# Mutating a nanobody against MabA

The target is the 3-oxoacyl-[acyl-carrier-protein] reductase MabA of Nocardia flavorosea.

Target sequence: MTGTRLAGKTVLVTGVGQGIGRGTALALAKEGAQVVLCGRTKSKCDAVVGEFESFGGVGLSLACDVANRADVDRTVAAAVEHFGALDGLVNNAAGSVHRLLADTTDEDVD

Starting nanobody, numbered sequentially along the chain: EVQLVESGGGLVQAGGSLRLSCVASGITISNLYLAWYRQPPGNERDWVATIFRERLNYADSVKGRFTVSRDNAKNTLYLQMNSLEPEDTATYYCWDNRRNIWGQGTLVTVSS

Computed backbone of the complex, before any changes:
Amino acid sequence: MTGTRLAGKTVLVTGVGQGIGRGTALALAKEGAQVVLCGRTKSKCDAVVGEFESFGGVGLSLACDVANRADVDRTVAAAVEHFGALDGLVNNAAGSVHRLLADTTDEDVD
Amino acid sequence: EVQLVESGGGLVQAGGSLRLSCVASGITISNLYLAWYRQPPGNERDWVATIFRERLNYADSVKGRFTVSRDNAKNTLYLQMNSLEPEDTATYYCWDNRRNIWGQGTLVTVSS
């Protein structure tokens, strides 16, 4: 693990497979993020979380069809139960990358 | 008010053993993402071991020789170091991921 810029942050990465999703997940974990990976094939997500072990990263892998509300709800609940928060999202499932980094604070801004 | 304090470092012969302690105050360490790092003289900090909930992970260079554990009743993280080698010489730090807090470190010197 080469940095701590994202220490304490929990980030969900969707649509994990080969390529960008894996690279993004590894980069986040190397900066100290707790990374939740989901995709339709759990074993591919498991493999990526296994790569975190070589540098002390921490992750959670889940099978999740992002088009299925129940799968998404279960994934979010698991992330919060396991890591205590969900601070951001990287969405790779539709072939595009959407990044939402939210500061999880006690304050509501709206 | 949150502190991590390492202890247990010292001078030891190659092949020897030491147990490091990291006592936490101001937080409860159960289930936290905690790690041991070490900084060899003149080098960057290197990851040694991680504990998160029931998962334990180790750097390849220490697998089979080092064991990380925690005692929730004593609010203490441990690193048991066996079969020490001169290359293990470093200042050892504990780290809390959630708050990005480091201890002050404890020096381990392994002589040949």
């Amino acid at each position: 693990m080469t940095g701590t810029r994202l220490a304490g942050k929990t980030v969900l990465v969707t649509g994990v497979g080969q390529g960008i999703g894996r690279g993004t997940a590894l980069a986040l974990a190397k900066e100290g993020a707790q990374v939740v990976l989901c995709g339709r094939t759990k074993s591919k997500c498991d493999a990526v979380v296994g790569e975190f072990e070589s540098f002390g990263g921490v992750g959670l892998s889940l099978a999740c069809d992002v088009a299925n509300r129940a799968d998404v709800d279960r994934t979010v609940a698991a992330a919060v139960e396991h890591f205590g928060a969900l601070d951001g999202l990287v969405n790779n499932a539709a072939g595009s990358v959407h990044r939402l980094l939210a500061d999880t604070t006690d304050e509501d801004v709206d | 008010e949150v502190q991590l304090v390492e202890s247990g470092g010292g001078l030891v012969q190659a092949g020897g053993s030491l147990r490091l302690s990291c006592v936490a105050s101001g937080i409860t360490i159960s289930n936290l993402y905690l790690a041991w790092y070490r900084q060899p003289p003149g080098n960057e900090r290197d990851w040694v071991a991680t504990i998160f909930r029931e998962r334990l992970n180790y750097a390849d260079s220490v697998k089979g020789r080092f064991t990380v554990s925690r005692d929730n009743a004593k609010n203490t993280l441990y690193l048991q170091m066996n079969s020490l080698e001169p290359e293990d010489t470093a200042t050892y730090y504990c780290w809390d991921n959630r708050r990005n807090i480091w201890g002050q470190g404890t020096l381990v010197t392994v002589s040949s």

Every structure and binding effect described here is computed rather than measured.

Mutant 1. The starting nanobody, our first lead, receives F52→L and R55→Y, and predicted affinity falls sharply. In the binder's CDR2, F52 rests against target V58, H82 and F83, while R55 hydrogen-bonds to the backbone of target G59. Leucine may fill that largely hydrophobic patch less well than a ring, but the mutant has no reliable modelled complex to confirm this.

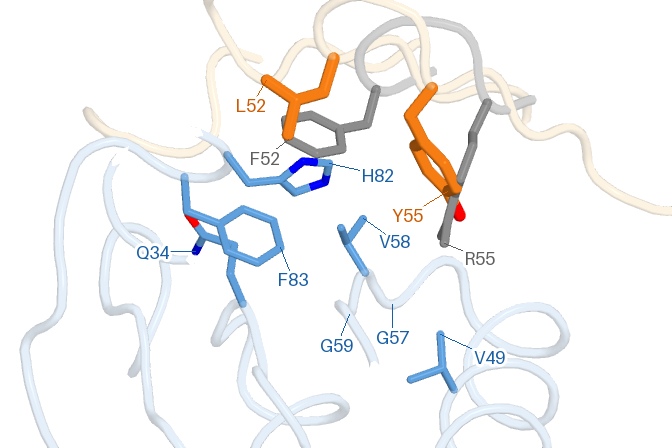
F52→L and R55→Y near target V58, G59, H82 and F83, with old side chains gray, new ones orange and target residues blue. Each close-up shows one of several predicted models, with close polar atoms joined by dashes; only those that persist from model to model count as bonds in the text.

Mutant 2. Y33→R, L56→T and R98→N are predicted to be severely damaging. Binder Y33, in CDR1, lies against target Q34 and V58 and hydrogen-bonds to the G56 backbone, whereas binder L56 and R98 make little or no contact. The mutant cannot be placed with confidence; a charge beside the target's nonpolar V58 is one possible cause.

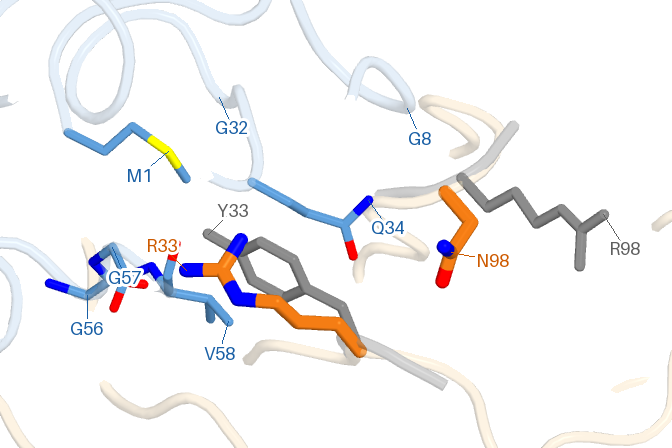
Y33→R and R98→N, overlaid on the lead's pose, near target G8, Q34 and V58.

Mutant 3. Y33→F with R53→L is predicted to be neutral, so the current lead stays. F33 keeps the contacts with target Q34 and V58 but lacks the hydroxyl that bonds to G56. Binder R53 lies along target H82 and bonds to its backbone, while L53 only grazes it. Neither hydrogen bond appears essential in this combination.

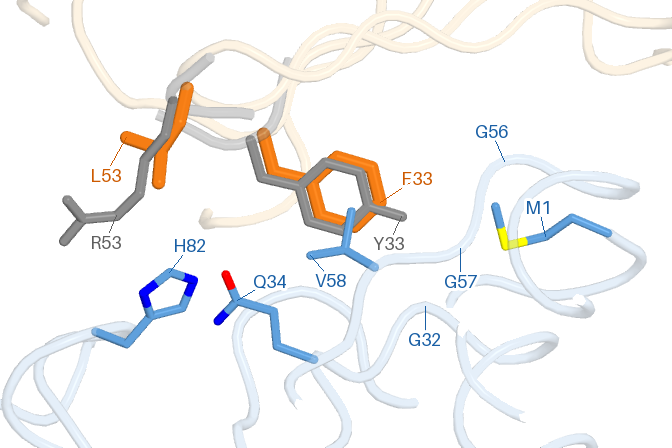
Y33→F and R53→L near target Q34, G56, V58 and H82.

Mutant 4. With F52→I, N57→F and N100→D, predicted affinity falls steeply. The mutations alter the residues facing the target's V58/H82/F83 patch, E53 and A7, respectively, and no dependable binding mode remains. Losing the binder's F52 ring is again a suspect, though any of the three could contribute.

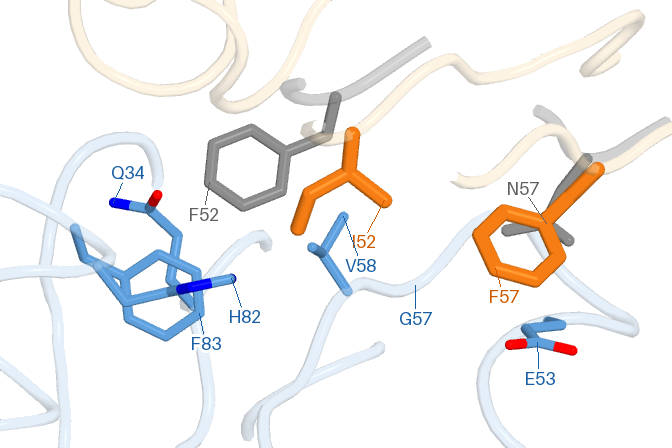
F52→I and N57→F near target E53, V58, H82 and F83.

Mutant 5. The combination Y33→L, R53→T and R55→L is predicted to be deleterious. L33 still meets target Q34 and V58, but T53 lets go of target H82, and L55 trades the bond to target G59 for contact with V58. Elsewhere, binder N57 gains a bond to the target's G57 backbone, and binder W47 loses target S54. Threonine may simply be too short to reach H82.

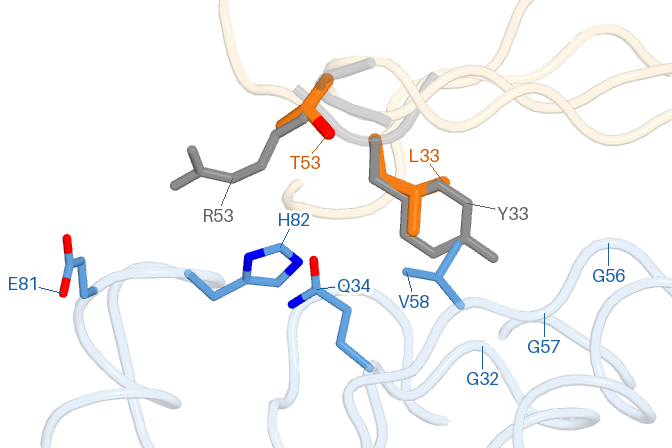
Y33→L and R53→T near target Q34, V58 and H82.

Mutant 6. Predicted affinity falls far with F52→L and R98→S. The model finds no convincing complex. Since binder R98 only brushes target G8 in the current lead, the likelier cause is removal of the aromatic ring from target V58, H82 and F83.

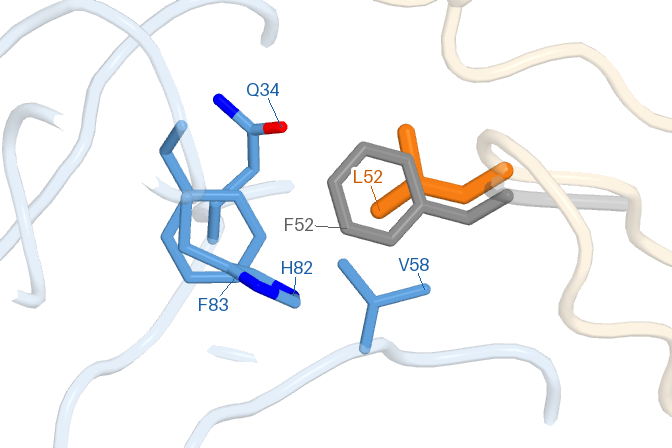
F52→L near target V58, H82 and F83.

Mutant 7. T50→I, N57→D and R98→L are predicted to be strongly deleterious. The mutant's position is uncertain, but the current lead suggests two reasons. Isoleucine lacks the hydroxyl with which binder T50 bonds to the target's G56 backbone, and D57 would put a negative charge beside target E53.

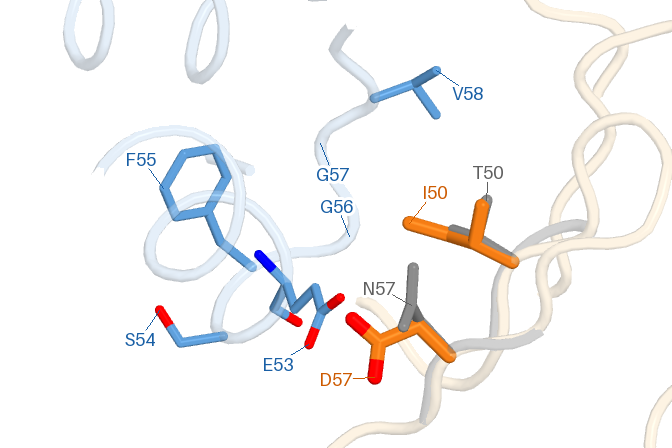
T50→I and N57→D, overlaid on the lead's pose, near target E53 and G56.

Mutant 8. L32→R, Y33→L and L56→I are predicted to be advantageous, and this mutant becomes the current lead. L33 keeps contact with target Q34 and V58 without the bond to G56, and binder positions 32 and 56 have no stable contact before or after. The binder's unchanged R55 gains a salt bridge to target E53, which may contribute. Y33→L also occurs in mutant 5, so its companions evidently matter.

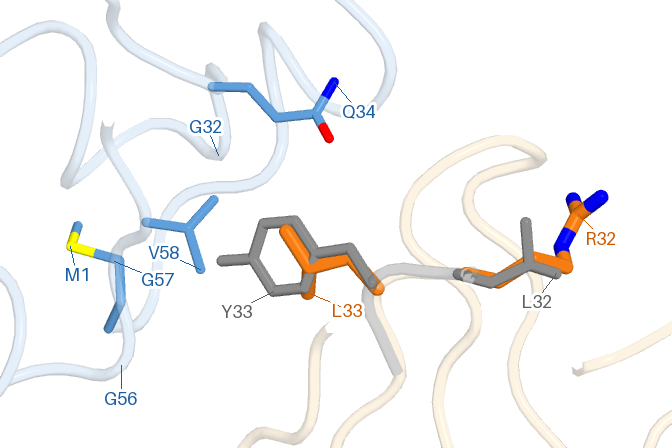
Y33→L and L32→R with target Q34, G56 and V58.

Mutant 9. After L33→F, R55→H and N97→M, predicted affinity falls heavily. No trustworthy pose emerges. In the current lead, CDR3 residue N97 touches target A7 and hydrogen-bonds to the backbones of G8 and G32, a job for which methionine has no side-chain amide. Histidine probably also gives up the salt bridge to target E53. F33, tolerated in mutant 3, is less suspect.

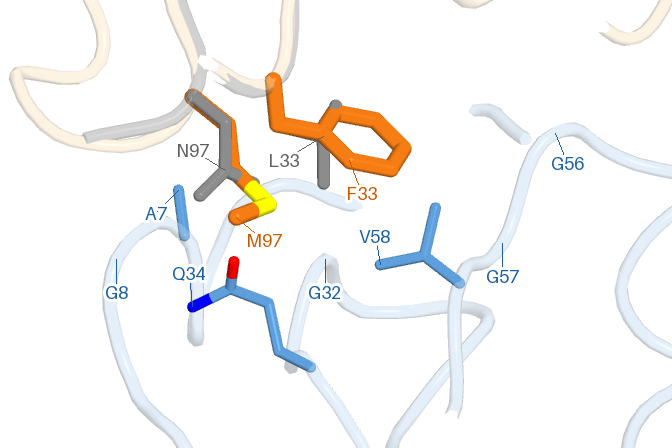
N97→M and L33→F, overlaid on the lead's pose, near target G8, G32, Q34 and V58.

Mutant 10. The CDR3 mutations R98→K, R99→Y and N100→R are predicted to be highly damaging. Binder R98 skims target G8 and F83, binder R99 has no lasting contact, and binder N100 sits against target A7. Arginine may be too bulky there, but with no reliable mutant complex, these sparse contacts leave the size of the loss unexplained.

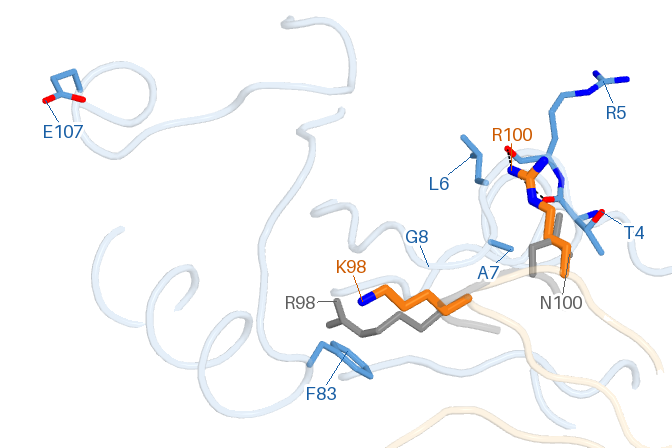
N100→R and R98→K near target A7, G8 and F83.

Mutant 11. L33→R, F52→I and R98→N bring a large fall in predicted affinity. Binder L33 and F52 both cover target V58, so one side of that contact becomes charged while the other loses its ring. This could be why the model cannot settle on a binding mode.

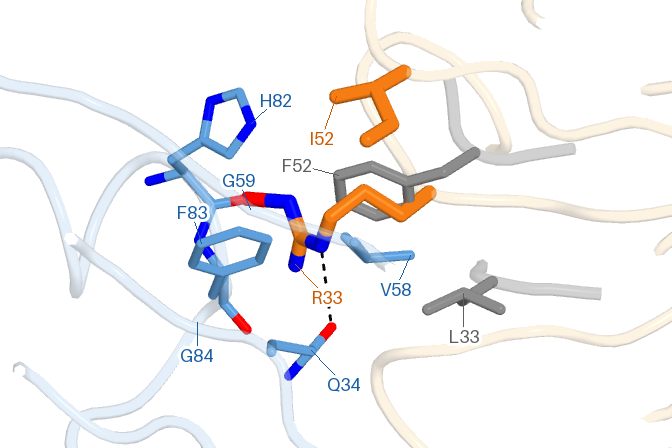
L33→R and F52→I near target Q34, V58, H82 and F83.

Mutant 12. Together, F52→I, R98→Y and R99→K are predicted to be severely deleterious. The complex is again poorly defined. Of the three original residues, only F52 makes substantial contact, suggesting that a branched aliphatic chain is a poor substitute for a flat ring against target H82 and F83.

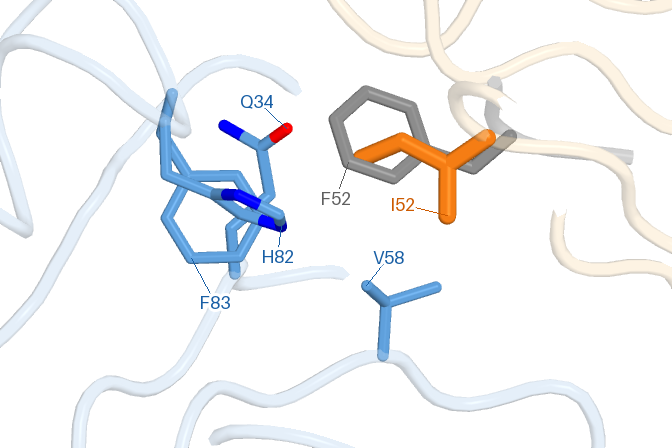
F52→I near target V58, H82 and F83.

Mutant 13. With R53→K, R55→S and R99→K, predicted affinity rises, and all three pass into the current lead. Binder R53 bonds to the backbones of target E81 and H82; K53 gives up E81, keeps the H82 contacts and adds a hydrogen bond to that histidine's side chain. S55 loses the salt bridge to target E53, which thus seems dispensable, and binder position 99 still has no steady partner. Closer engagement of H82 is a plausible cause, though it is not isolated.

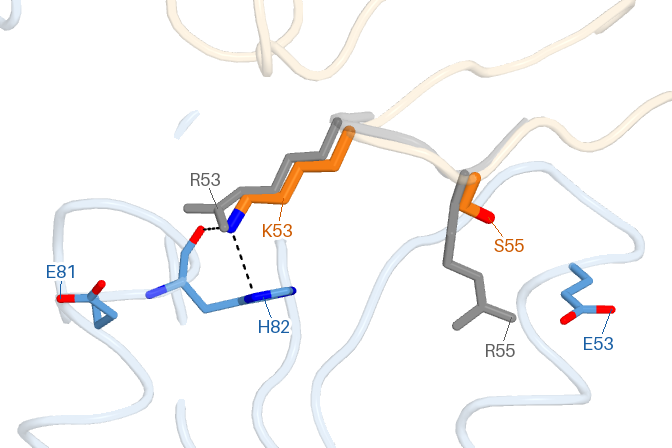
R53→K and R55→S near target E53, E81 and H82.

Mutant 14. L33→Y, T50→I and N97→F are predicted to be very damaging. The mutant has no credible pose. Y33 merely restores the starting residue, so suspicion falls on the other two, which replace polar groups bonded to the target backbone at G56, G8 and G32 with larger, nonpolar ones.

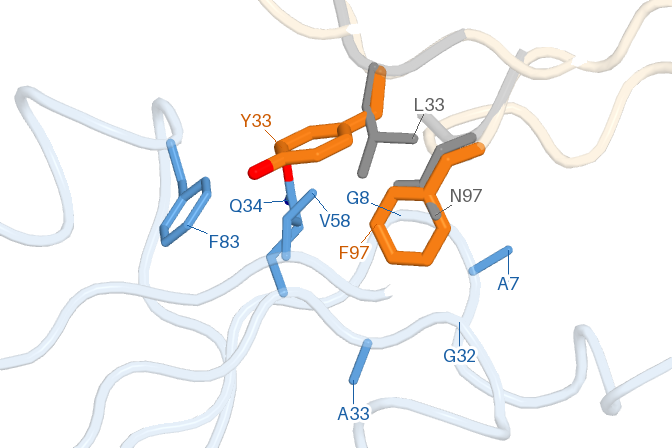
N97→F and L33→Y, overlaid on the lead's pose, near target G8, G32, Q34 and V58.

Mutant 15. Predicted affinity falls sharply with F52→Y, N97→Y and R98→F. The new contacts cannot be modelled reliably. Y52 would bring a hydroxyl to the target's hydrophobic patch, and Y97 may be too large for the site by target G8 and G32. F98 also removes a salt bridge that binder R98 makes with target D108 in the current lead.

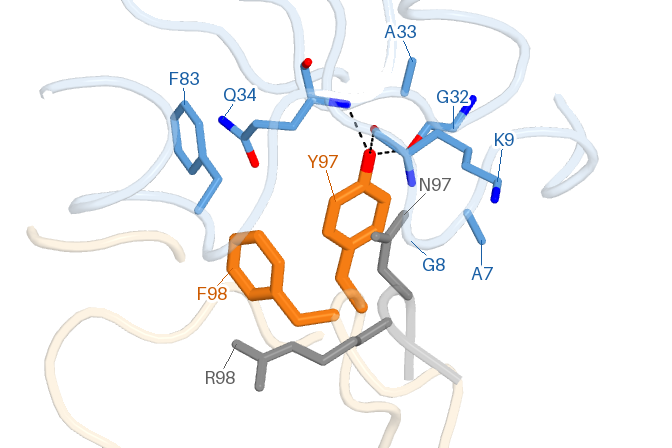
N97→Y and R98→F near target A7, G8, G32 and F83.

Mutant 16. The pair L33→Q and N57→L is predicted to be beneficial and joins the current lead. Q33 stays against target V58 and turns simple contact with target Q34 into a hydrogen bond, as suits two amides. L57 keeps the contact with target E53 and also reaches G56. Either mutation, or both, may supply the gain.

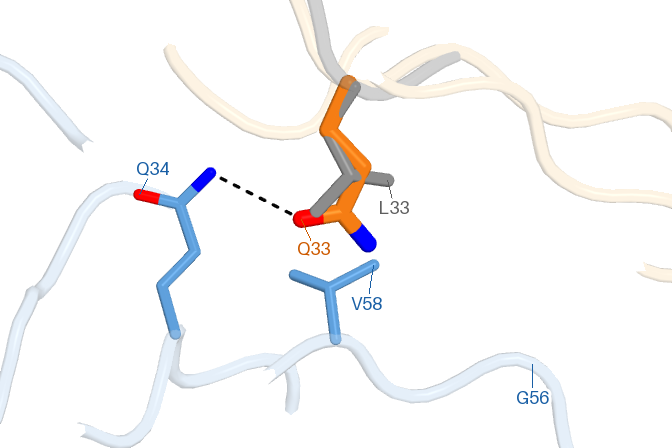
L33→Q near target Q34, G56 and V58.

Mutant 17. Q33→T with T50→W is predicted to be strongly damaging. No clear binding mode survives. T33 is probably too short to bond to target Q34, while W50 puts a bulky ring where a small hydroxyl-bearing side chain both touches and bonds to target G56.

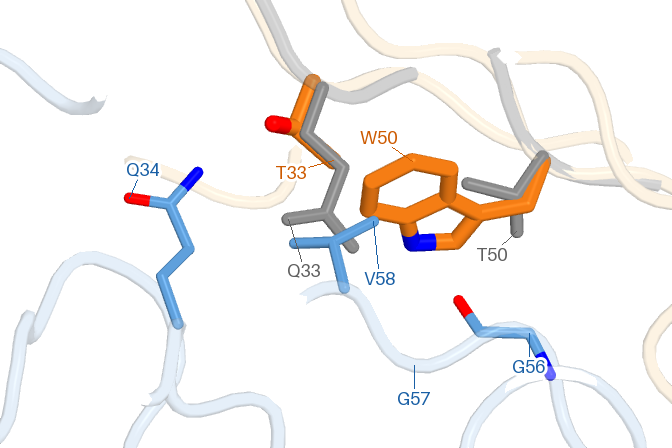
T50→W and Q33→T, overlaid on the lead's pose, near target Q34, G56 and V58.

Mutant 18. F52→A and R98→T make predicted affinity fall steeply. A52 retains target V58 but loses H82 and F83, and T98 only grazes target G8. Although binder E54 gains contact with H82, the losses spread: binder Q33 and K53 drop their bonds to target Q34 and the H82 backbone, and binder T50 no longer nestles against target G56. The F52 ring may therefore help seat its neighbours.

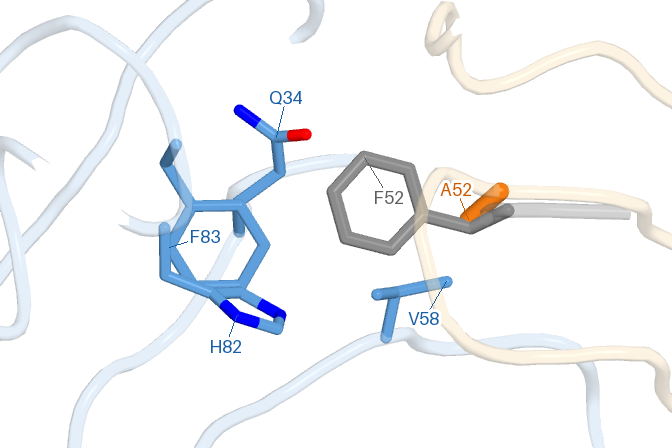
F52→A near target Q34, V58, H82 and F83.

The best design is mutant 16, with predicted affinity far above that of the starting nanobody. It carries L32→R, Y33→Q, R53→K, R55→S, L56→I, N57→L and R99→K.

Final sequence: EVQLVESGGGLVQAGGSLRLSCVASGITISNRQLAWYRQPPGNERDWVATIFKESILYADSVKGRFTVSRDNAKNTLYLQMNSLEPEDTATYYCWDNRKNIWGQGTLVTVSS

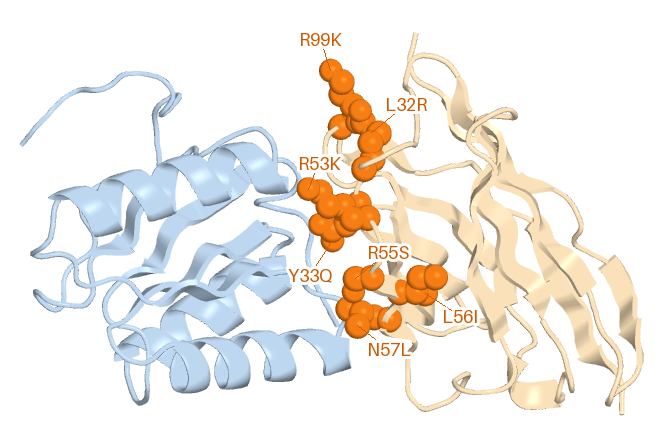
The final complex, with the target pale blue, the binder pale orange and side chains that differ from the start as orange spheres.

For this target, the predictions favor phenylalanine at binder position 52, against target V58, H82 and F83, with small polar residues that bond to the target backbone: T50 to G56, and N97 to G8 and G32. Around these, they favor glutamine at 33 to pair with target Q34, lysine at 53 to reach target H82, and leucine at 57 against target E53 and G56. Binder W47 and W95, never mutated, cover target S54 to G56 and T4 and A7, respectively, and binder N100 also touches A7.

The predictions disfavor replacing the binder's F52, putting larger hydrophobic groups at 50 or 97, or placing a charge at 33 or 100. Every mutant that alters R98 also fares badly, despite that residue's mostly light contacts. Because all these mutations come in combinations, each single-position preference remains an inference.